# A helical minibinder against a YchJ family protein

The target is a YchJ family protein from Actinomycetes, possibly a single domain of it, and the binder is a 63-residue helical miniprotein.

Target sequence: MTTASTAEELMRSRYSAFVRHDAAYLQKTWSRTTRPARIDFPSRIWTGLEILGTTGGTAFHTEGTVEFNAHYTTGIQHENSTFTRESGEWVYVAAL

Starting binder sequence: DRELVKKGLKLWEKDGEELFKILKKFSRNKQLYFYNVAQQIYLSSGQEKLFQRFREDFKKELN

Modelled complex:
């Protein structure tokens, strides 16, 4: 499994994992300090991902955010997700 | 995922000031853990409106 070099790459891969219901990947890429014990999948059919903006999150940063709209058949889920590095790897923290 | 988070969310629904009084004593990581679990609880049960209200309160009280 290839390690993401940017927060945006990680976020895109996590979106794909939500589409596939890949709980193991989501757990692996979630900050160990904020990660739930189990991953719940809402009964939504995801139809697309739209990146709205980013801060930080490049190869030379230790923190970053990715703002996005995740489209589903009956609506849109808007998030501004935060990312950090743990042991040199990008991980998801929370979507405020 | 946790019964404790569920109890905390019921407290917030009844008296939100009390929940945030408790959460302010937690480290940032524990606050975000609570938030992540709350998101899963509300979204997996279709309670999107409740989650949006909790998210707004969380941002206001703990950001």
């Amino acid at each position: 499994m290839t390690t993401a070099s940017t927060a945006e790459e990680l976020m895109r891969s996590r979106y794909s994992a939500f589409v596939r219901h890949d709980a193991a990947y989501l757990q692996k890429t979630w900050s160990r300090t904020t990660r739930p014990a189990r991953i719940d999948f809402p009964s939504r059919i995801w139809t697309g991902l739209e990146i709205l903006g980013t801060t930080g999150g490049t190869a030379f940063h230790t923190e970053g955010t990715v703002e996005f709209n995740a489209h589903y058949t009956t609506g849109i889920q808007h998030e501004n997700s935060t990312f950090t590095r743990e042991s040199g790897e990008w991980v998801y923290v929370a979507a405020l | 995922d946790r019964e404790l988070v569920k109890k905390g969310l019921k407290l917030w629904e009844k008296d939100g000031e009390e929940l945030f009084k408790i959460l302010k004593k937690f480290s940032r990581n524990k606050q975000l853990y609570f938030y992540n679990v709350a998101q899963q609880i509300y979204l997996s049960s279709g309670q999107e409106k409740l989650f949006q209200r909790f998210r707004e309160d969380f941002k206001k009280e703990l950001n």

Every structure here, and every gain, loss or neutral effect, is computed rather than measured.

The starting design meets the target mainly through helices 3 and 4. Helix 3 lies along the target loop from Thr33 to Asp40, with binder Asn36 hydrogen-bonded to the backbone of target Thr34 and Val93. From helix 4, Glu48 pairs with target Arg44, while Arg55, Phe58 and Lys59 gather around Leu96, the end of the target chain. Each round edits the parent, meaning the best binder so far.

## 1. p.Glu18Lys

Binder Glu18, in helix 2, makes no steady contact with the target. In this model, p.Glu18Lys appears to leave the binder better at binding, and the edit is carried forward.

Lys18 has no lasting target partner either. Elsewhere, binder Leu32 gains contact with target Ala94, and binder Gln40 stops packing against target Asp40. The charge reversal may act indirectly, but the contacts do not explain the gain.

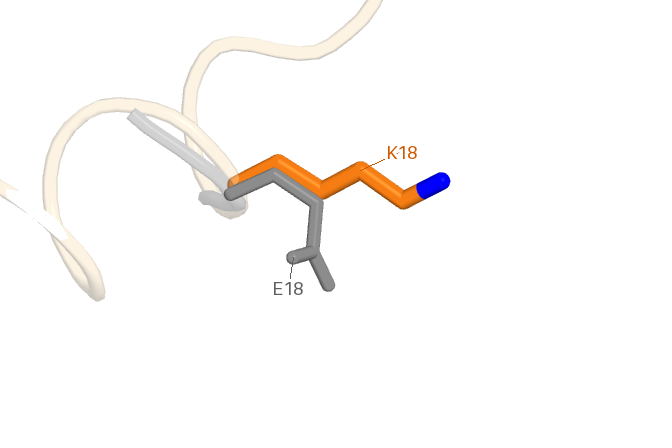
p.Glu18Lys, with the old side chain gray and the new one orange; target residues, blue in these close-ups, are too distant to be drawn here. The close-ups each come from a single predicted structure, whose polar contacts are dashed; the discussion ignores those that don't recur across predictions.

## 2. p.Arg2Leu/p.Arg28Lys

Binder Arg2, in helix 1, forms a salt bridge with target Asp40 and lies against the like-charged target Arg38. Binder Arg28, in helix 3, only grazes target Leu96. Bearing both substitutions, the binder is predicted to bind far less strongly, and the parent stays.

The variant has no reliable placement on the target. Loss of the salt bridge is a plausible cause, since leucine carries no charge, but neither edit is tested alone.

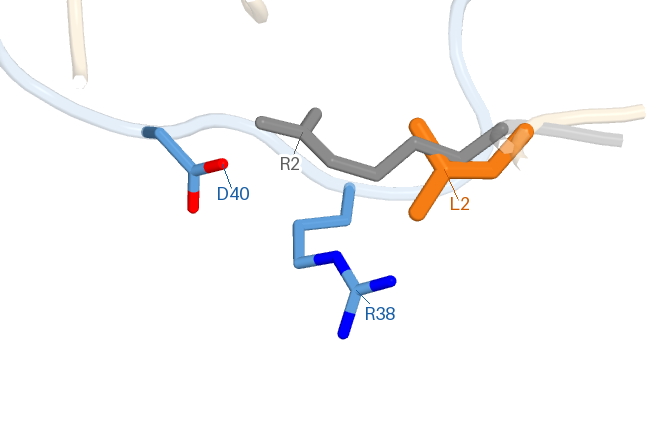
p.Arg2Leu beside target Arg38 and Asp40.

## 3. p.Leu32Ile

Binder Leu32, in helix 3, rests against target Thr34 and Ala94. In the p.Leu32Ile variant, the modelled interaction is greatly weakened, and leucine is retained.

No convincing complex emerges. Isoleucine is as large and hydrophobic as leucine but branches closer to the backbone, which suggests that shape matters here.

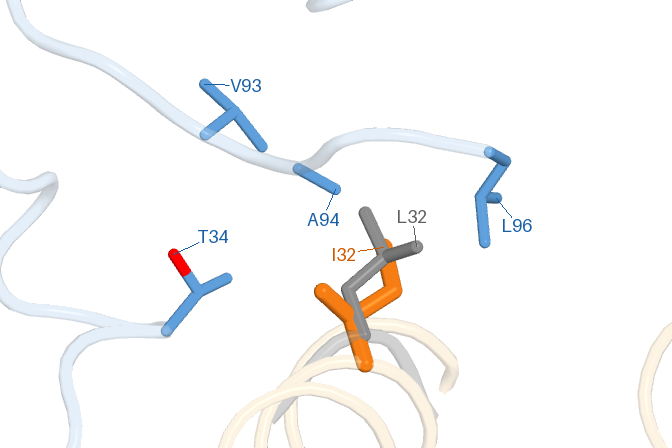
p.Leu32Ile among target Thr34, Val93, Ala94 and Leu96.

## 4. p.Gln40Glu

Binder Gln40, in helix 3, touches target Pro36 and Ile39 and hydrogen-bonds to the backbone of target Asp40. For predicted binding, the p.Gln40Glu variant is impaired, so the edit is dropped.

Glu40 keeps those contacts but brings a negative charge close to target Asp40, and repulsion is the likely cost. Binder Asn36 gains a hydrogen bond to target Thr34, while binder Leu32, Glu48 and Arg55 lose their links to target Ala94, Tyr72 and His78, respectively.

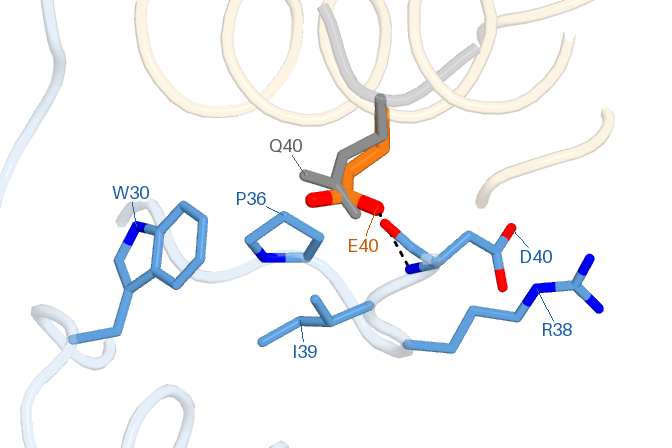
p.Gln40Glu with target Trp30, Pro36, Arg38, Ile39 and Asp40.

## 5. p.Arg55Lys

Binder Arg55, in helix 4, hydrogen-bonds to the backbone of target His78 and Leu96. In this model, p.Arg55Lys leaves the binder about as good at binding as before, and the parent is unchanged.

Lys55 gives up His78 but keeps the bond to Leu96 and also lies against that residue. Binder Leu32 loses target Ala94. A long, positive side chain that reaches the end of the target chain seems sufficient.

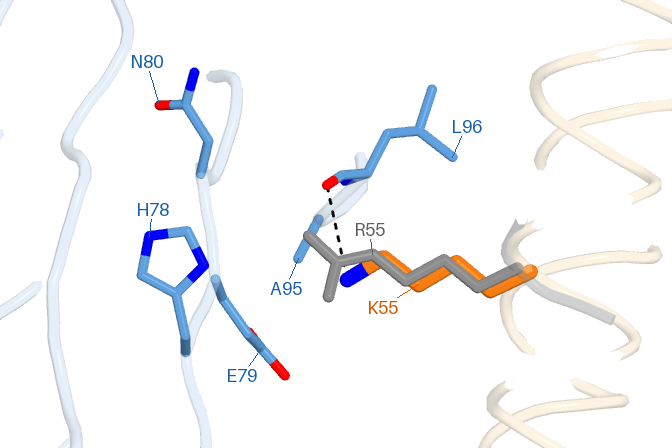
p.Arg55Lys near target His78, Glu79, Asn80, Ala95 and Leu96.

## 6. p.Leu32Gln

This edit puts a polar amide where binder Leu32 meets target Thr34 and Ala94. Bearing p.Leu32Gln, the binder is expected to bind much less strongly, and Leu32 remains.

The model cannot settle on a bound arrangement. Glutamine is probably costly to shield from water in this spot. Together with the isoleucine result, this suggests a need for both the hydrophobicity and the shape of leucine.

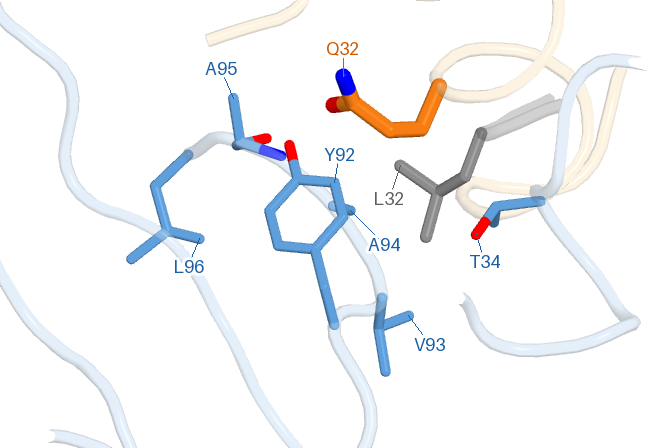
p.Leu32Gln facing target Thr34 and the stretch from Tyr92 to Leu96.

## 7. p.Glu48Asn

Binder Glu48, in helix 4, forms a salt bridge with target Arg44 and a hydrogen bond with target Tyr72. In the p.Glu48Asn variant, the computed interaction is roughly preserved, and the parent is not replaced.

The shorter, neutral Asn48 hydrogen-bonds to Arg44 and lets go of Tyr72. In this parent, a simple polar contact apparently does about as well as glutamate's charge pair.

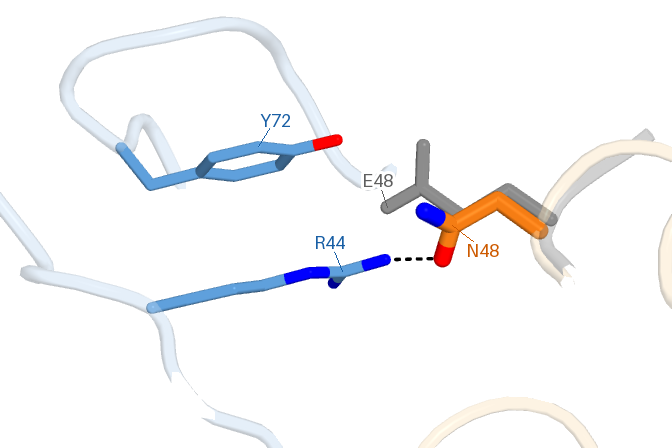
p.Glu48Asn opposite target Arg44 and Tyr72.

## 8. p.Arg55Asn

Here a short amide replaces binder Arg55, which reaches the backbone of target His78 and Leu96. In terms of predicted binding, the p.Arg55Asn variant is impaired, and arginine stays.

Asn55 merely brushes Leu96 and loses the backbone bonds. New contacts from binder Leu32 to target Leu96, and from binder Gln40 to target Arg38 and Asp40, do not compensate. Since lysine is tolerated, the missing property is probably reach, positive charge or both.

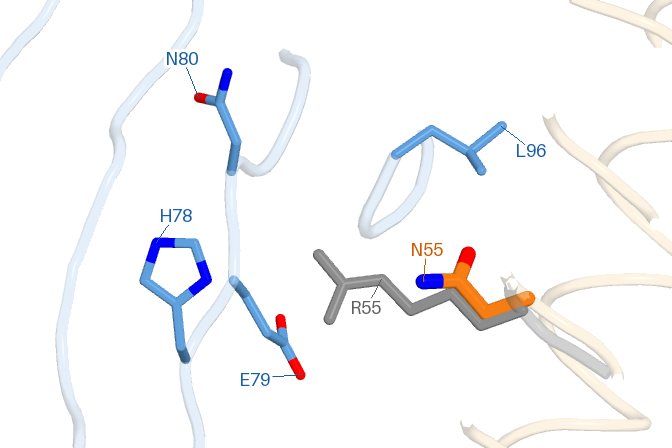
p.Arg55Asn near target His78, Glu79, Asn80 and Leu96.

## 9. p.Val37Arg

Binder Val37, in helix 3, sits against target Pro36. In this model, p.Val37Arg appears to leave the binder far worse at binding, and it is discarded.

No dependable docking is found. A small hydrophobic side chain suits the proline ring, whereas arginine may crowd the loop and bring positive charge near target Arg38.

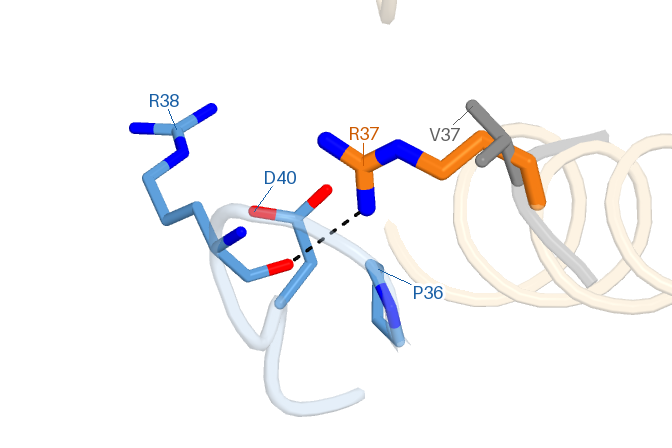
p.Val37Arg beside target Pro36, Arg38 and Asp40.

## 10. p.Glu48Asp

This edit shortens binder Glu48, the partner of target Arg44 and Tyr72, by one methylene group. Bearing p.Glu48Asp, the binder is predicted to bind more strongly and becomes the parent, with Lys18 still in place.

Asp48 keeps the Arg44 salt bridge without the Tyr72 bond. Binder Arg55 now also leans on target Leu96, while binder Leu32 loses target Ala94. The shorter acid may hold the charge pair with less flexibility to give up on binding.

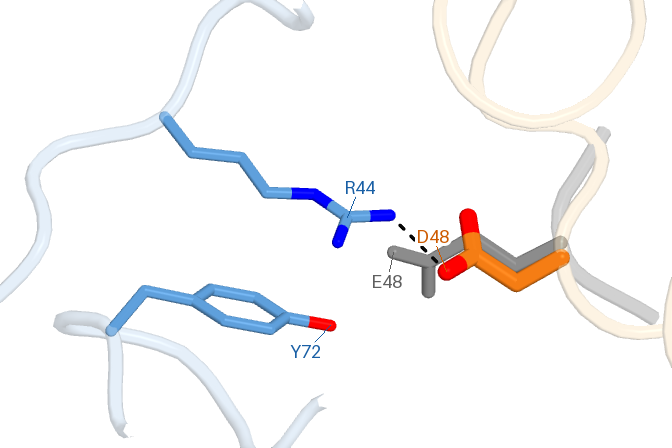
p.Glu48Asp opposite target Arg44 and Tyr72.

## 11. p.Tyr35Val

Binder Tyr35, in helix 3, lies over target Ala95 and Leu96 and hydrogen-bonds to the Ala95 backbone. In the p.Tyr35Val variant, the modelled interaction is weakened, so the parent stands.

Val35 scarcely reaches Ala95, although binder Leu32 regains target Ala94. Valine is probably too small to cover the nonpolar tail of the target. It also lacks the hydroxyl, and this round cannot separate the two losses.

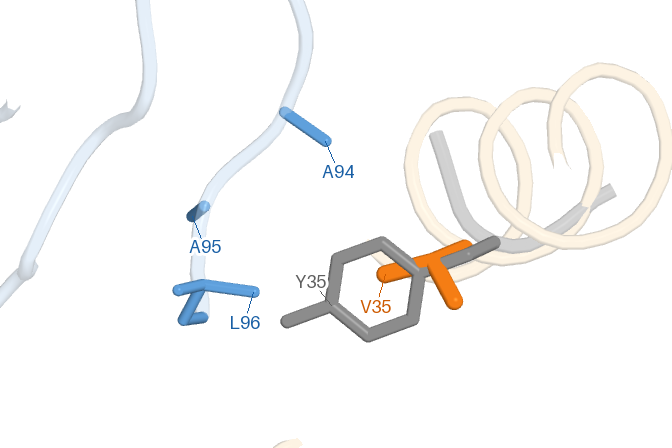
p.Tyr35Val over target Ala94, Ala95 and Leu96.

## 12. p.Tyr33Ile

Binder Tyr33, in helix 3, contacts target Thr34 and Arg35. For computed binding, the p.Tyr33Ile variant is improved, and Ile33 joins Lys18 and Asp48 in the parent.

Ile33 nestles against target Thr33 and Thr34. Farther along the helix, binder Gln40 gains a hydrogen bond to the target Arg38 backbone and packs against target Asp40, to which binder Ser44 now hydrogen-bonds. The compact side chain may let the helix seat more closely along the loop.

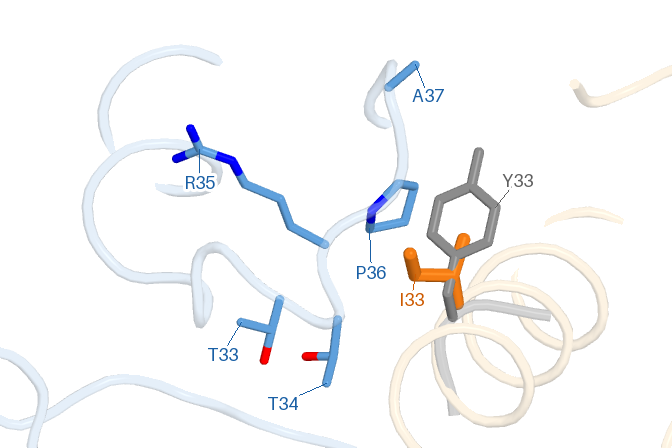
p.Tyr33Ile along the target loop from Thr33 to Ala37.

## 13. p.Asn29Asp/p.Tyr35Phe

Both positions lie in helix 3. Binder Asn29 touches and hydrogen-bonds to target Thr33, while binder Tyr35 covers target Ala94, Ala95 and Leu96 and bonds to the Ala95 backbone. In this model, the pair appears to leave the binder better at binding, and both edits are carried forward.

Asp29 maintains the Thr33 contacts. Phe35 keeps the packing without the hydrogen bond, and binder Leu32 gains target Leu96. Neither edit can be credited alone, but the result suggests that valine lacks the ring's bulk more than its hydroxyl.

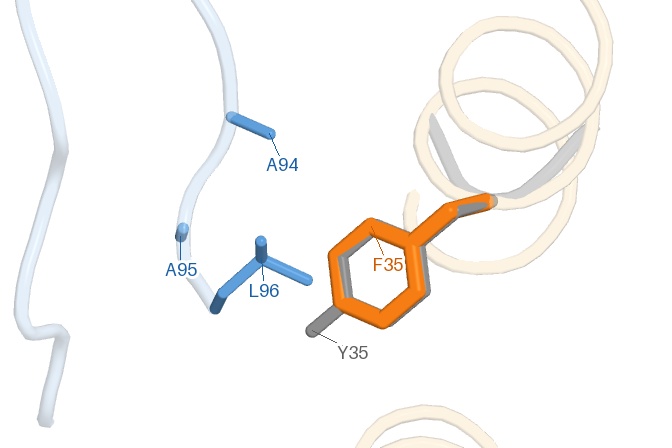
p.Tyr35Phe over target Ala94, Ala95 and Leu96.

## 14. p.Asn36Phe/p.Ile41Gln

In helix 3, binder Asn36 fits among target Trp30, Pro36 and Ala94 and hydrogen-bonds to the backbone of target Thr34 and Val93. Binder Ile41 has only glancing contact with target Asp40. Bearing both substitutions, the binder is expected to bind far less strongly, and neither is kept.

The variant finds no credible binding position. Phenylalanine is bulkier than asparagine and cannot make its side-chain hydrogen bonds, so it is the likelier cause, though Gln41 may contribute.

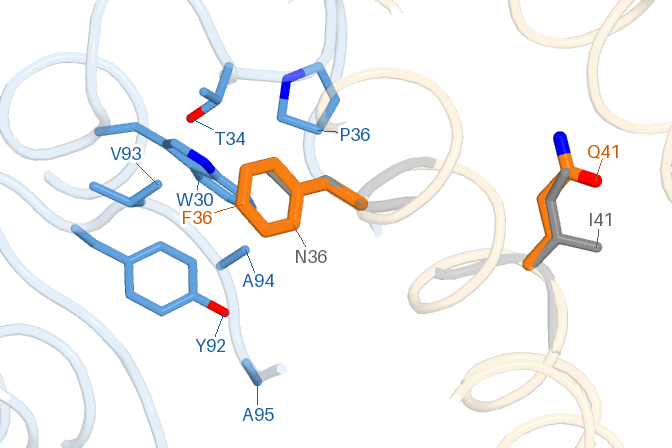
The p.Asn36Phe/p.Ile41Gln variant laid onto the parent's pose, with target Trp30, Thr34, Pro36 and Tyr92 to Ala95.

## 15. p.Leu43Phe

Binder Leu43, in helix 3, rests against target Gln77. In the p.Leu43Phe variant, the predicted interaction is greatly weakened, and leucine is retained.

Phe43 still touches Gln77. The rigid ring may fit this polar surface poorly, but the contacts do not account for so large a drop.

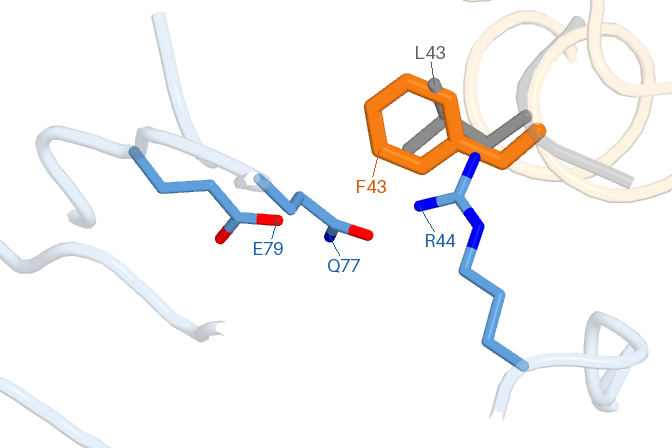
p.Leu43Phe near target Arg44, Gln77 and Glu79.

## 16. p.Asp48Asn

Binder Asp48 forms a salt bridge with target Arg44, and this edit removes its charge at nearly constant size. In terms of modelled binding, the p.Asp48Asn variant is severely impaired, and the parent stays.

Asn48 hydrogen-bonds to target Arg44 and Tyr72, while binder Arg55 loses its bond to the target Leu96 backbone. Asparagine roughly matches glutamate in round 7, and aspartate surpasses glutamate in round 10, so shortness and charge together seem to be the advantage. The size of this loss may also reflect the changed parent.

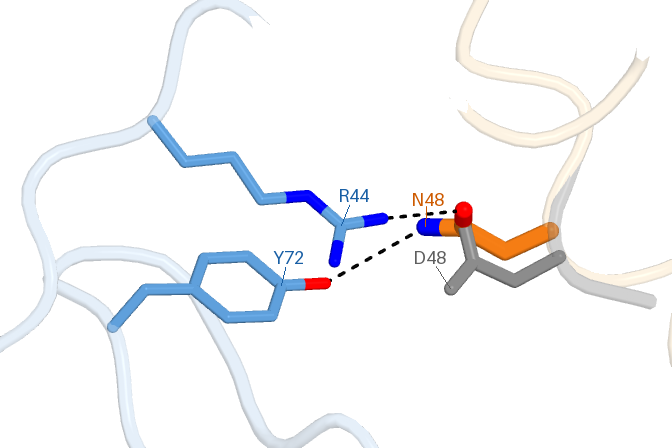
p.Asp48Asn opposite target Arg44 and Tyr72.

## What the target wants from a binder

The best design is the round 13 variant, which carries p.Glu18Lys/p.Asn29Asp/p.Tyr33Ile/p.Tyr35Phe/p.Glu48Asp. It is predicted to bind far better than the starting design, with a confidently modelled interface.

Final binder sequence: DRELVKKGLKLWEKDGEKLFKILKKFSRDKQLIFFNVAQQIYLSSGQDKLFQRFREDFKKELN

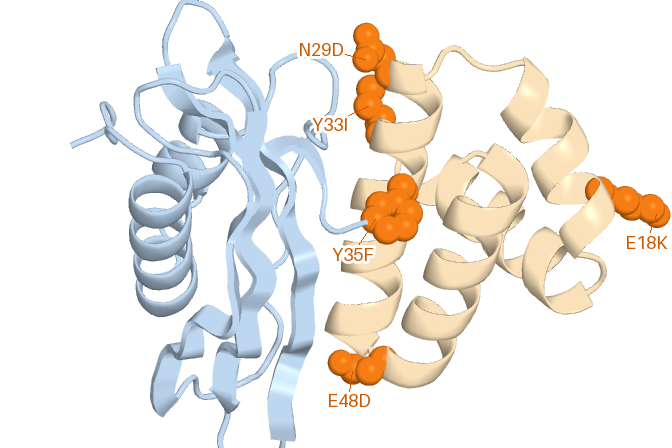
The final complex, with the target pale blue, the binder pale orange and the side chains that differ from the start as orange spheres.

The predictions favor a closely fitted helix 3. On the binder, that means leucine at 32, a compact hydrophobic residue at 33, an aromatic ring at 35 and a small nonpolar residue at 37, together meeting the target's Thr33 to Pro36 loop and Ala94 to Leu96 tail. Binder Asn36 and a neutral Gln40 supply hydrogen bonds to the target backbone, and Leu43 is preferred to phenylalanine against target Gln77.

On helix 4, they favor a short acid at 48 for target Arg44 and a long, basic side chain at 55 for target Leu96. Lys18 is favored for unclear reasons, while the evidence for binder Arg2, Asp29 and Asn36 comes only from paired edits and contacts.

The changes to avoid, by these predictions, are isoleucine or glutamine at binder position 32, small side chains at 35 and 55, bulky replacements at 37, 43 and probably 36, a negative charge at 40 beside target Asp40, and neutralizing Asp48.